# A helical minibinder against a carbohydrate kinase

A histidine on a loop, followed by a glycine and flanked by strands bearing tyrosine and phenylalanine rings, marked this site on a carbohydrate kinase from Enterobacteriaceae.

Target sequence, possibly a single domain: MKFERHHEILKRLSKFGSVKVSDLSNSLNVTKETIRSDLNELARLGYLTRYHGGAFIFLDSLDTIAKNEIAYALENYDTA

Starting binder: NIYLEALDRDERAVDRAIEEQERAGDARKVRQLRQLKRFIQLAREDVRESAAAGEIPEYEEEIEETLRNIDRHYRMILQ

Computed backbone of the complex, before any changes:
């Protein structure tokens, strides 16, 4: 549940480079507060950078662990 | 709005850095600076939305953290 939600957030970040709290709340059918908590946790772990209304990913500045988590999330979530 | 002015100032600094790194031939820094420019533009759009809604006081700490994140990435790219 939380792992699947974090996976989807990271998948969208790797594909689009940024996400908005409002878009994630609507598409994942959870409260904006839940999304903000998720983004804050992922930022604390080093996977993304927060801005006021969402998150952004600086792929070249991610550490090796963060890059591996993004690759893992994409491979385990979508086999296409 | 002091936050919109700061973001405009940061974007201009990033634009100047892009030109400088293009002349130096540093394609990696140009790519990183263009990502930072996109981050600044997204942040500015969200600050404009919060200002229009009268919500700037409620989000001042998050906006200030966003400005600190911009500065941190700018310094990391150019060191």
């Amino acid at each position: 549940m939380k792992f699947e939600r974090h996976h989807e957030i990271l998948k969208r970040l790797s594909k689009f480079g940024s996400v908005k709290v409002s878009d994630l709340s609507n598409s994942l059918n959870v409260t904006k507060e839940t999304i903000r908590s998720d983004l804050n946790e992922l930022a604390r772990l080093g996977y993304l950078t927060r801005y006021h209304g969402g998150a952004f990913i600086f792929l070249d500045s991610l550490d090796t662990i963060a890059k591996n988590e993004i690759a893992y999330a994409l491979e385990n979530y979508d086999t296409a | 709005n002091i936050y919109l002015e700061a973001l405009d100032r940061d974007e201009r600094a990033v634009d100047r850095a892009i030109e400088e790194q293009e002349r130096a031939g540093d394609a990696r820094k140009v790519r990183q600076l263009r990502q930072l420019k996109r981050f600044i533009q997204l942040a500015r759009e969200d600050v404009r939305e919060s200002a229009a809604a009268g919500e700037i006081p409620e989000y001042e700490e998050e906006i200030e953290e966003t400005l600190r994140n911009i500065d941190r990435h700018y310094r990391m790219i150019l060191q």

Every verdict on binding came from computed assessments of predicted structures, and nothing was measured. The binder's second helix lay across target Y51, F56 and F58, while its third met target R36, the stretch from T49 to H52, and F58. A script chose the replacements, building each candidate on the running best.

## Y59→I + N69→Y + H73→D

In the third helix, Y59 touched target H52, N69 hydrogen-bonded to the target R50 backbone, and H73 met target T49 and F58. The prediction was a far worse binder. No reliable binding arrangement emerged, and no single replacement could be blamed.

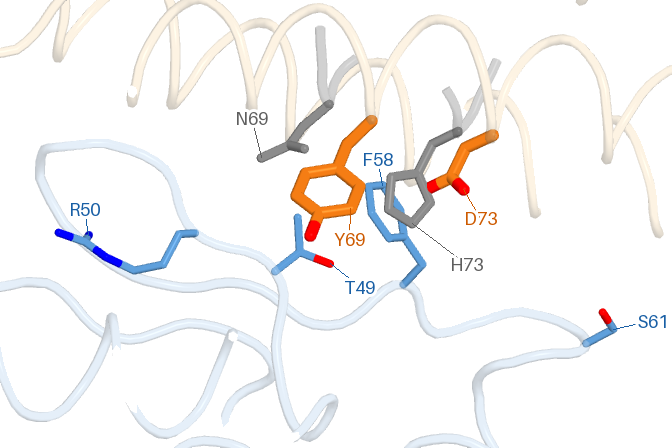
N69→Y + H73→D near target T49, R50 and F58, with old side chains gray, new ones orange and target residues blue. The close-ups each come from a single predicted structure, whose polar contacts are dashed; the text counts only contacts that most of the models share.

## F39→S

Binding was evaluated for F39→S, at a second-helix ring nestled among target T49, R50, Y51, F56 and F58. It hurt predicted binding. The binder's placement became uncertain, probably because small, polar serine could not cover this largely aromatic patch.

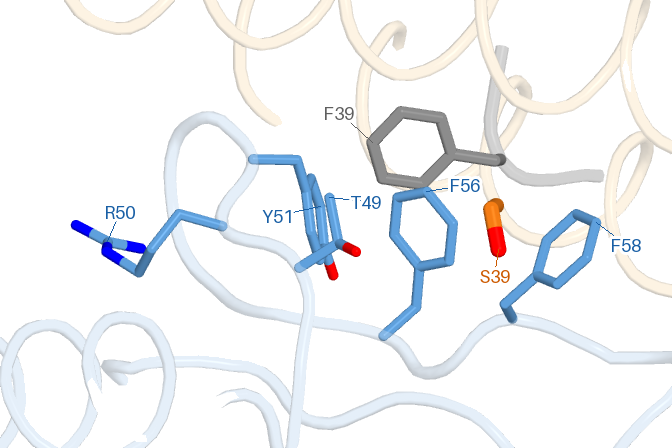
F39→S among target T49, Y51, F56 and F58.

## Q35→D

Q35, in the second helix, rested on target F56 and F58. Once aspartate was introduced, the design became a tighter binder in the model. D35 kept both contacts and hydrogen-bonded to the target L59 backbone, suggesting that a short carboxylate suited a backbone amide there. This replacement was carried forward.

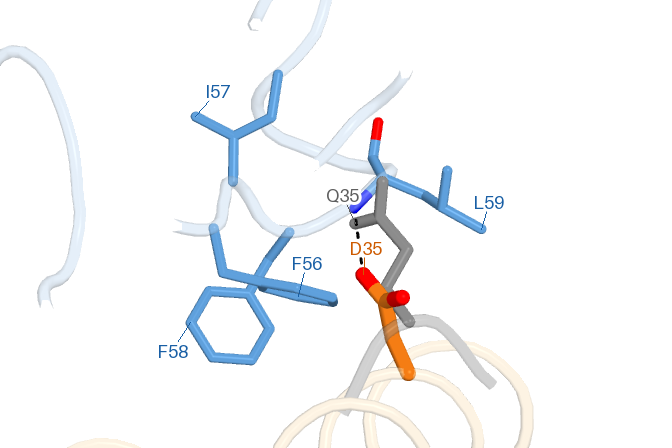
Q35→D beside target F56, F58 and L59.

## F39→L + L42→F + H73→N

Binder F39 and L42 shared target Y51 and F56, while H73 leaned on target F58. Replacing all three made predicted binding much weaker. F42 additionally reached target S18 and N73 stayed on target F58, but L39 lacked the contacts with target T49, R50 and F58. That smaller footprint may have contributed.

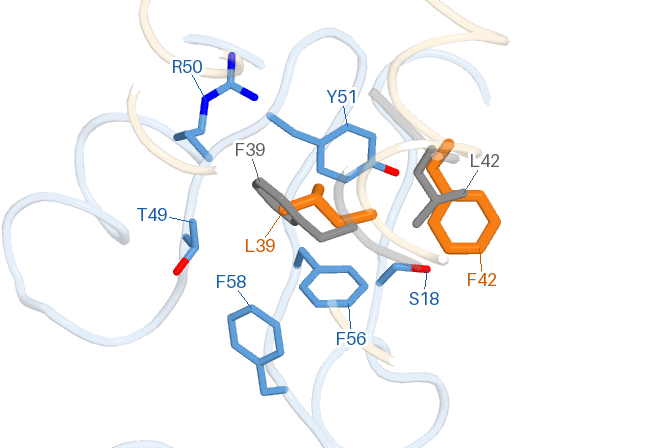
F39→L + L42→F near target S18, Y51, F56 and F58.

## N69→D

N69 lay against target T49 and bonded to the target R50 backbone. Carrying aspartate, the modelled complex appeared less stable than the running best. D69 only grazed those residues, perhaps because the backbone needed a hydrogen-bond donor, which an amide offers and a carboxylate does not.

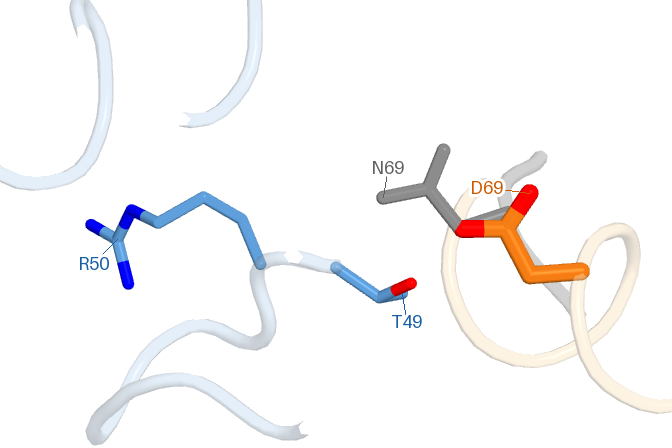
N69→D beside target T49 and R50.

## T66→H

T66, in the third helix, touched target Y51 and hydrogen-bonded to the target H52 backbone. Histidine gave a far worse predicted binder. The model found no dependable placement, plausibly because the ring was too bulky for so close an approach to the backbone.

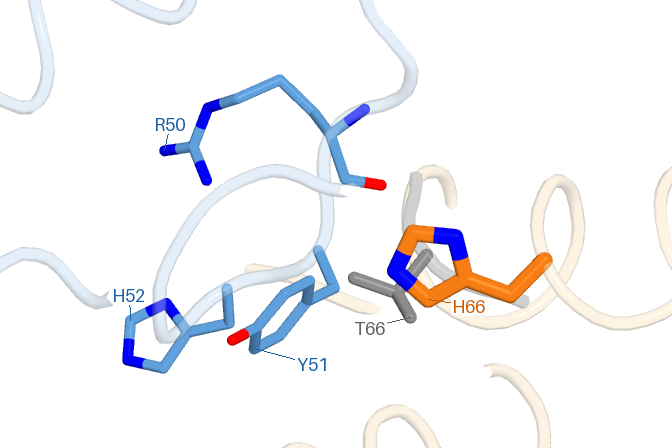
T66→H near target R50, Y51 and H52.

## V47→H + E62→A + I63→Q

Binder V47 skimmed target H52, I63 pressed against it, and E62 hydrogen-bonded to it while pairing with target R36 and R50. Together, the replacements hurt computed binding. H47 and Q63 had no lasting contacts, and A62 merely rested on target H52. Lost salt bridges and packing were both plausible causes.

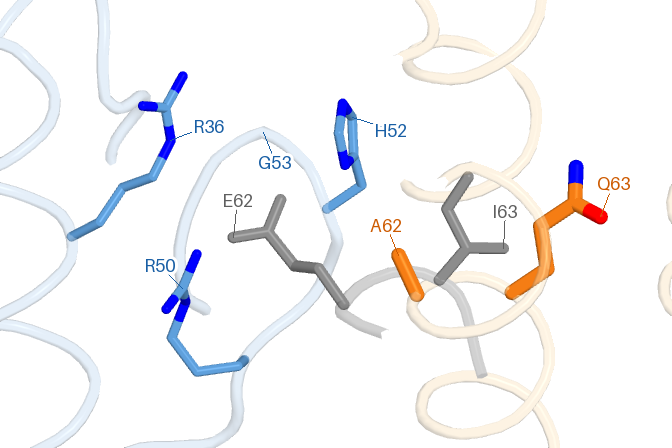
E62→A + I63→Q near target R36, R50 and H52.

## H73→Y

H73 sat against target F58. With tyrosine introduced, the design became a much weaker predicted binder. Yet Y73 kept that contact and added packing and a hydrogen bond with target T49, so the contacts did not explain the result.

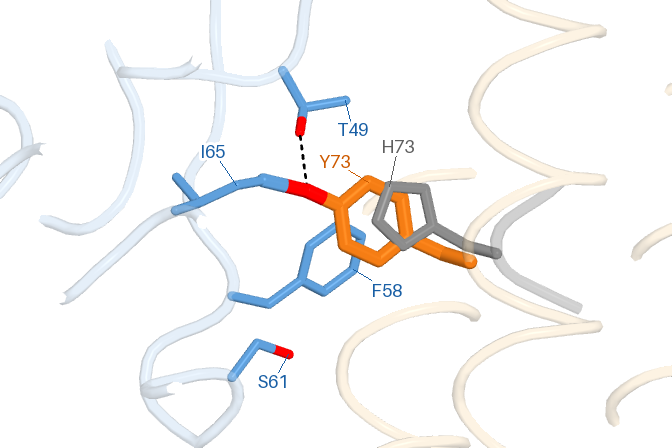
H73→Y beside target T49 and F58.

## Y59→H

Binder Y59 spanned target R36 and H52. Histidine made modelled binding weaker. H59 touched only target H52, suggesting that the smaller ring could not reach the arginine, whose flat, charged end often favors aromatic faces.

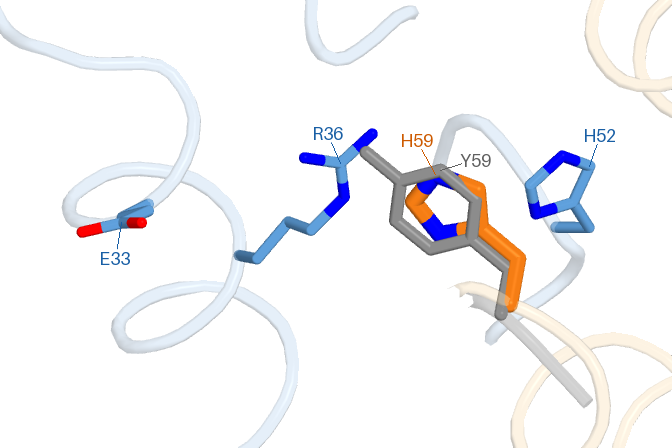
Y59→H near target E33, R36 and H52.

## R38→M + V47→E + E62→D

Binder R38 lay on target F56, V47 brushed target H52, and E62 engaged target R36, R50 and H52. Carrying these replacements, the predicted complex appeared less stable than the running best. M38 and E47 made much the same contacts as before. D62 still paired with target R50 but lost the bridge to target R36 and the hydrogen bond to target H52. Its shorter reach may have mattered, and new salt bridges elsewhere apparently did not compensate.

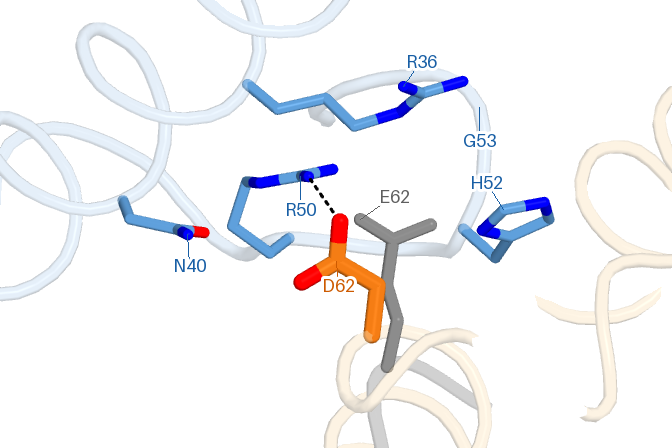
E62→D near target R36, R50 and H52.

## Y59→F

This replacement removed the hydroxyl from the binder ring touching target R36 and H52. The prediction was essentially no change in binding, and tyrosine stayed. F59 kept both contacts, although binder E62 lost its bridge to target R36. The ring seemed to matter more than the hydroxyl.

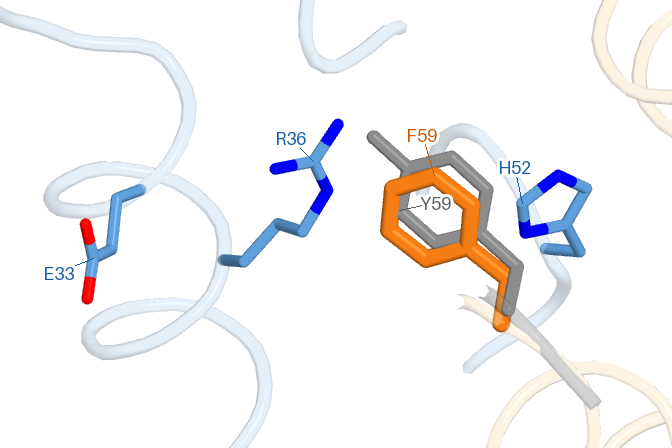
Y59→F beside target R36 and H52.

## R31→I + F39→M + T66→Y

Binder R31 formed a salt bridge with target D60, F39 covered the aromatic patch, and T66 met target Y51 and H52. Replacing them greatly hurt predicted binding. No trustworthy complex resulted; the missing charge, the lost ring and the bulk at position 66 could each have contributed.

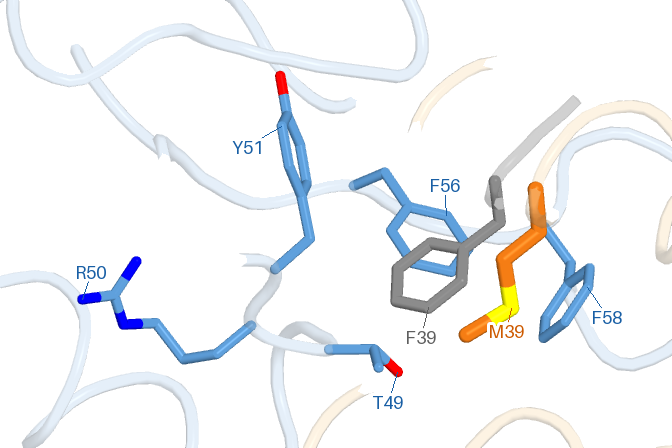
F39→M among target Y51, F56 and F58.

## D35→L

D35 touched target F56, F58 and L59, bonding to the backbone of the last. Once leucine was introduced, the design became a far weaker binder in the model. L35 retained only target F58. Since aspartate outdid both glutamine and leucine, its backbone bond probably counted for more than added hydrophobic surface.

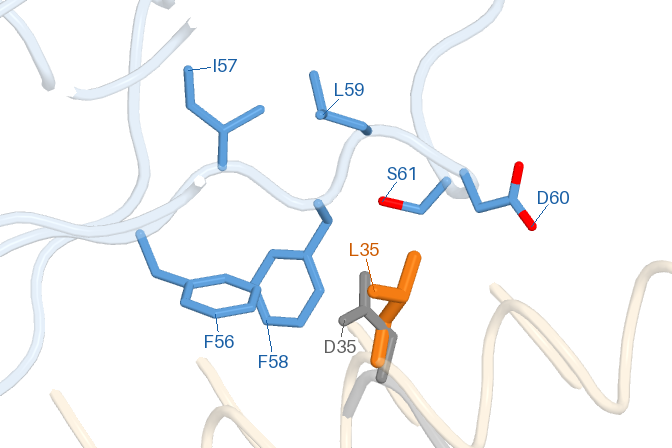
D35→L beside target F56, F58 and L59.

## A43→G + D46→G + Y59→W

In the second helix, A43 touched target Y51, and D46 paired with target K20 while meeting target H52 and G53. Binder Y59 lay on target R36 and H52. The three replacements made predicted binding much stronger, and all were carried forward.

W59 kept the tyrosine's partners, while the glycines scarcely reached the target and binder E62 lost its bridge to target R36. The broader indole may have covered its partners better, and the glycines may have left room for the target loop. Neither effect was tested alone.

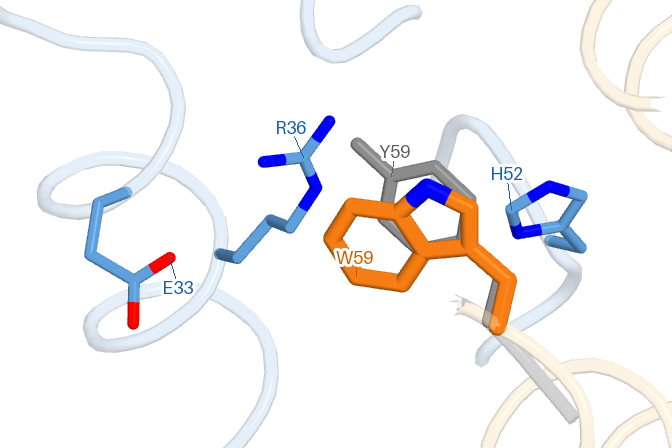
Y59→W near target E33, R36 and H52.

## P57→E

P57, early in the third helix, had no persistent target contact. Carrying glutamate, the modelled complex appeared about as stable as the running best, so proline stayed. E57 also found no partner, which likely explained the tolerance.

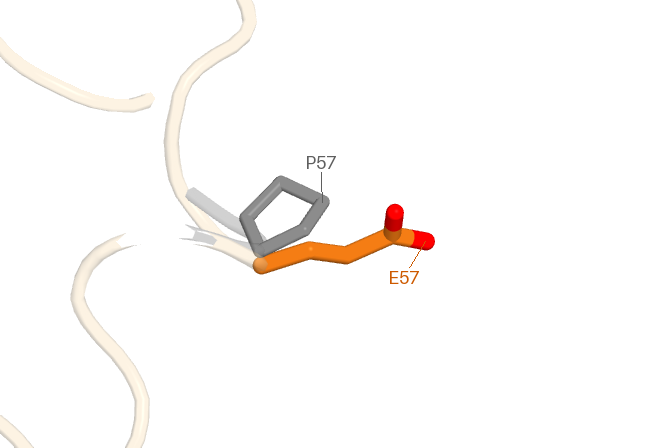
P57→E, with no target residue close enough to draw.

## K29→R

K29, in the second helix, likewise lay outside the interface. Arginine brought no appreciable change in predicted binding and was not kept. R29 preserved the charge and stayed clear of the target, presumably leaving recognition undisturbed.

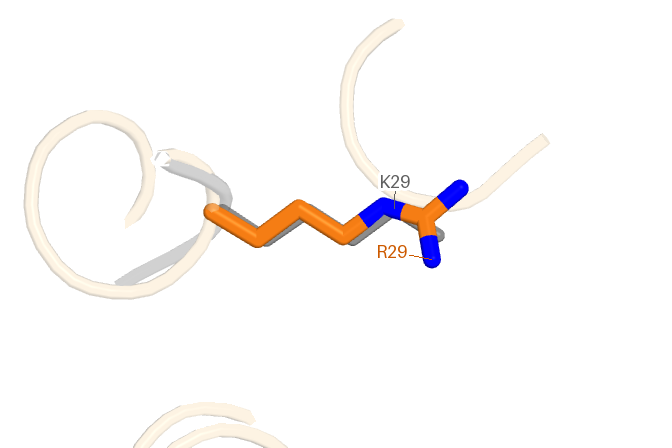
K29→R, with no target residue in range.

## L42→V + G46→A + W59→H

Binder L42 rested on target Y51 and F56, G46 grazed target H52, and W59 covered target R36 and H52. This candidate sharply hurt computed binding. V42 kept its partners and A46 pressed on target Y51 and H52, but H59 again missed target R36. That echoed Y59→H, although the shorter valine or crowding by alanine could have added to the loss.

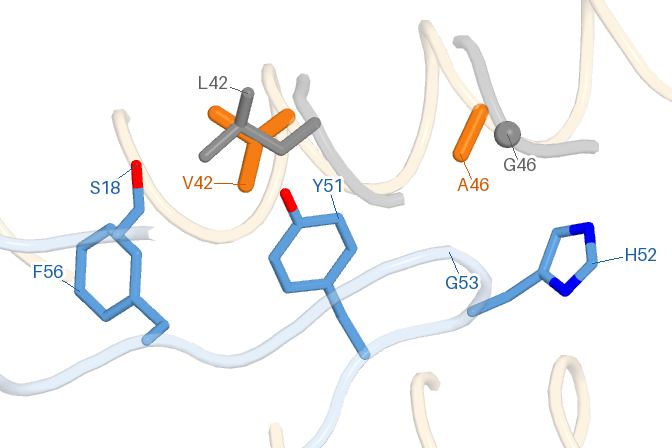
L42→V + G46→A near target Y51, H52 and F56.

## Q35→D + A43→G + D46→G + Y59→W

The best design overall carried these four replacements. Its interface was modelled with confidence, and it was predicted to bind far better than the start.

Final binder: NIYLEALDRDERAVDRAIEEQERAGDARKVRQLRDLKRFIQLGREGVRESAAAGEIPEWEEEIEETLRNIDRHYRMILQ

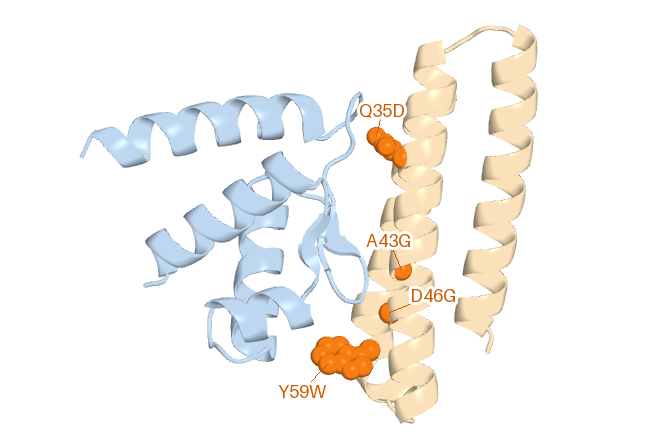
The final complex, with the target pale blue, the binder pale orange and side chains differing from the start as orange spheres.

## What the target wanted

Along the target's strands, the predictions favored phenylalanine at binder position 39, with L42 beside it, and aspartate at 35 to meet the target L59 backbone. Small polar side chains, binder T66 and N69, suited the backbone of target H52 and R50. Against target R36 and H52, they favored a large aromatic ring at 59, best as tryptophan accompanied by glycines at 43 and 46. The best design also kept binder E62 between target R50 and H52.

The predictions disfavored serine at 39, leucine at 35, histidine at 59 or 66, aspartate at 69 and tyrosine at 73. Positions 29 and 57, away from the interface, tolerated the replacements tried but gained nothing from them.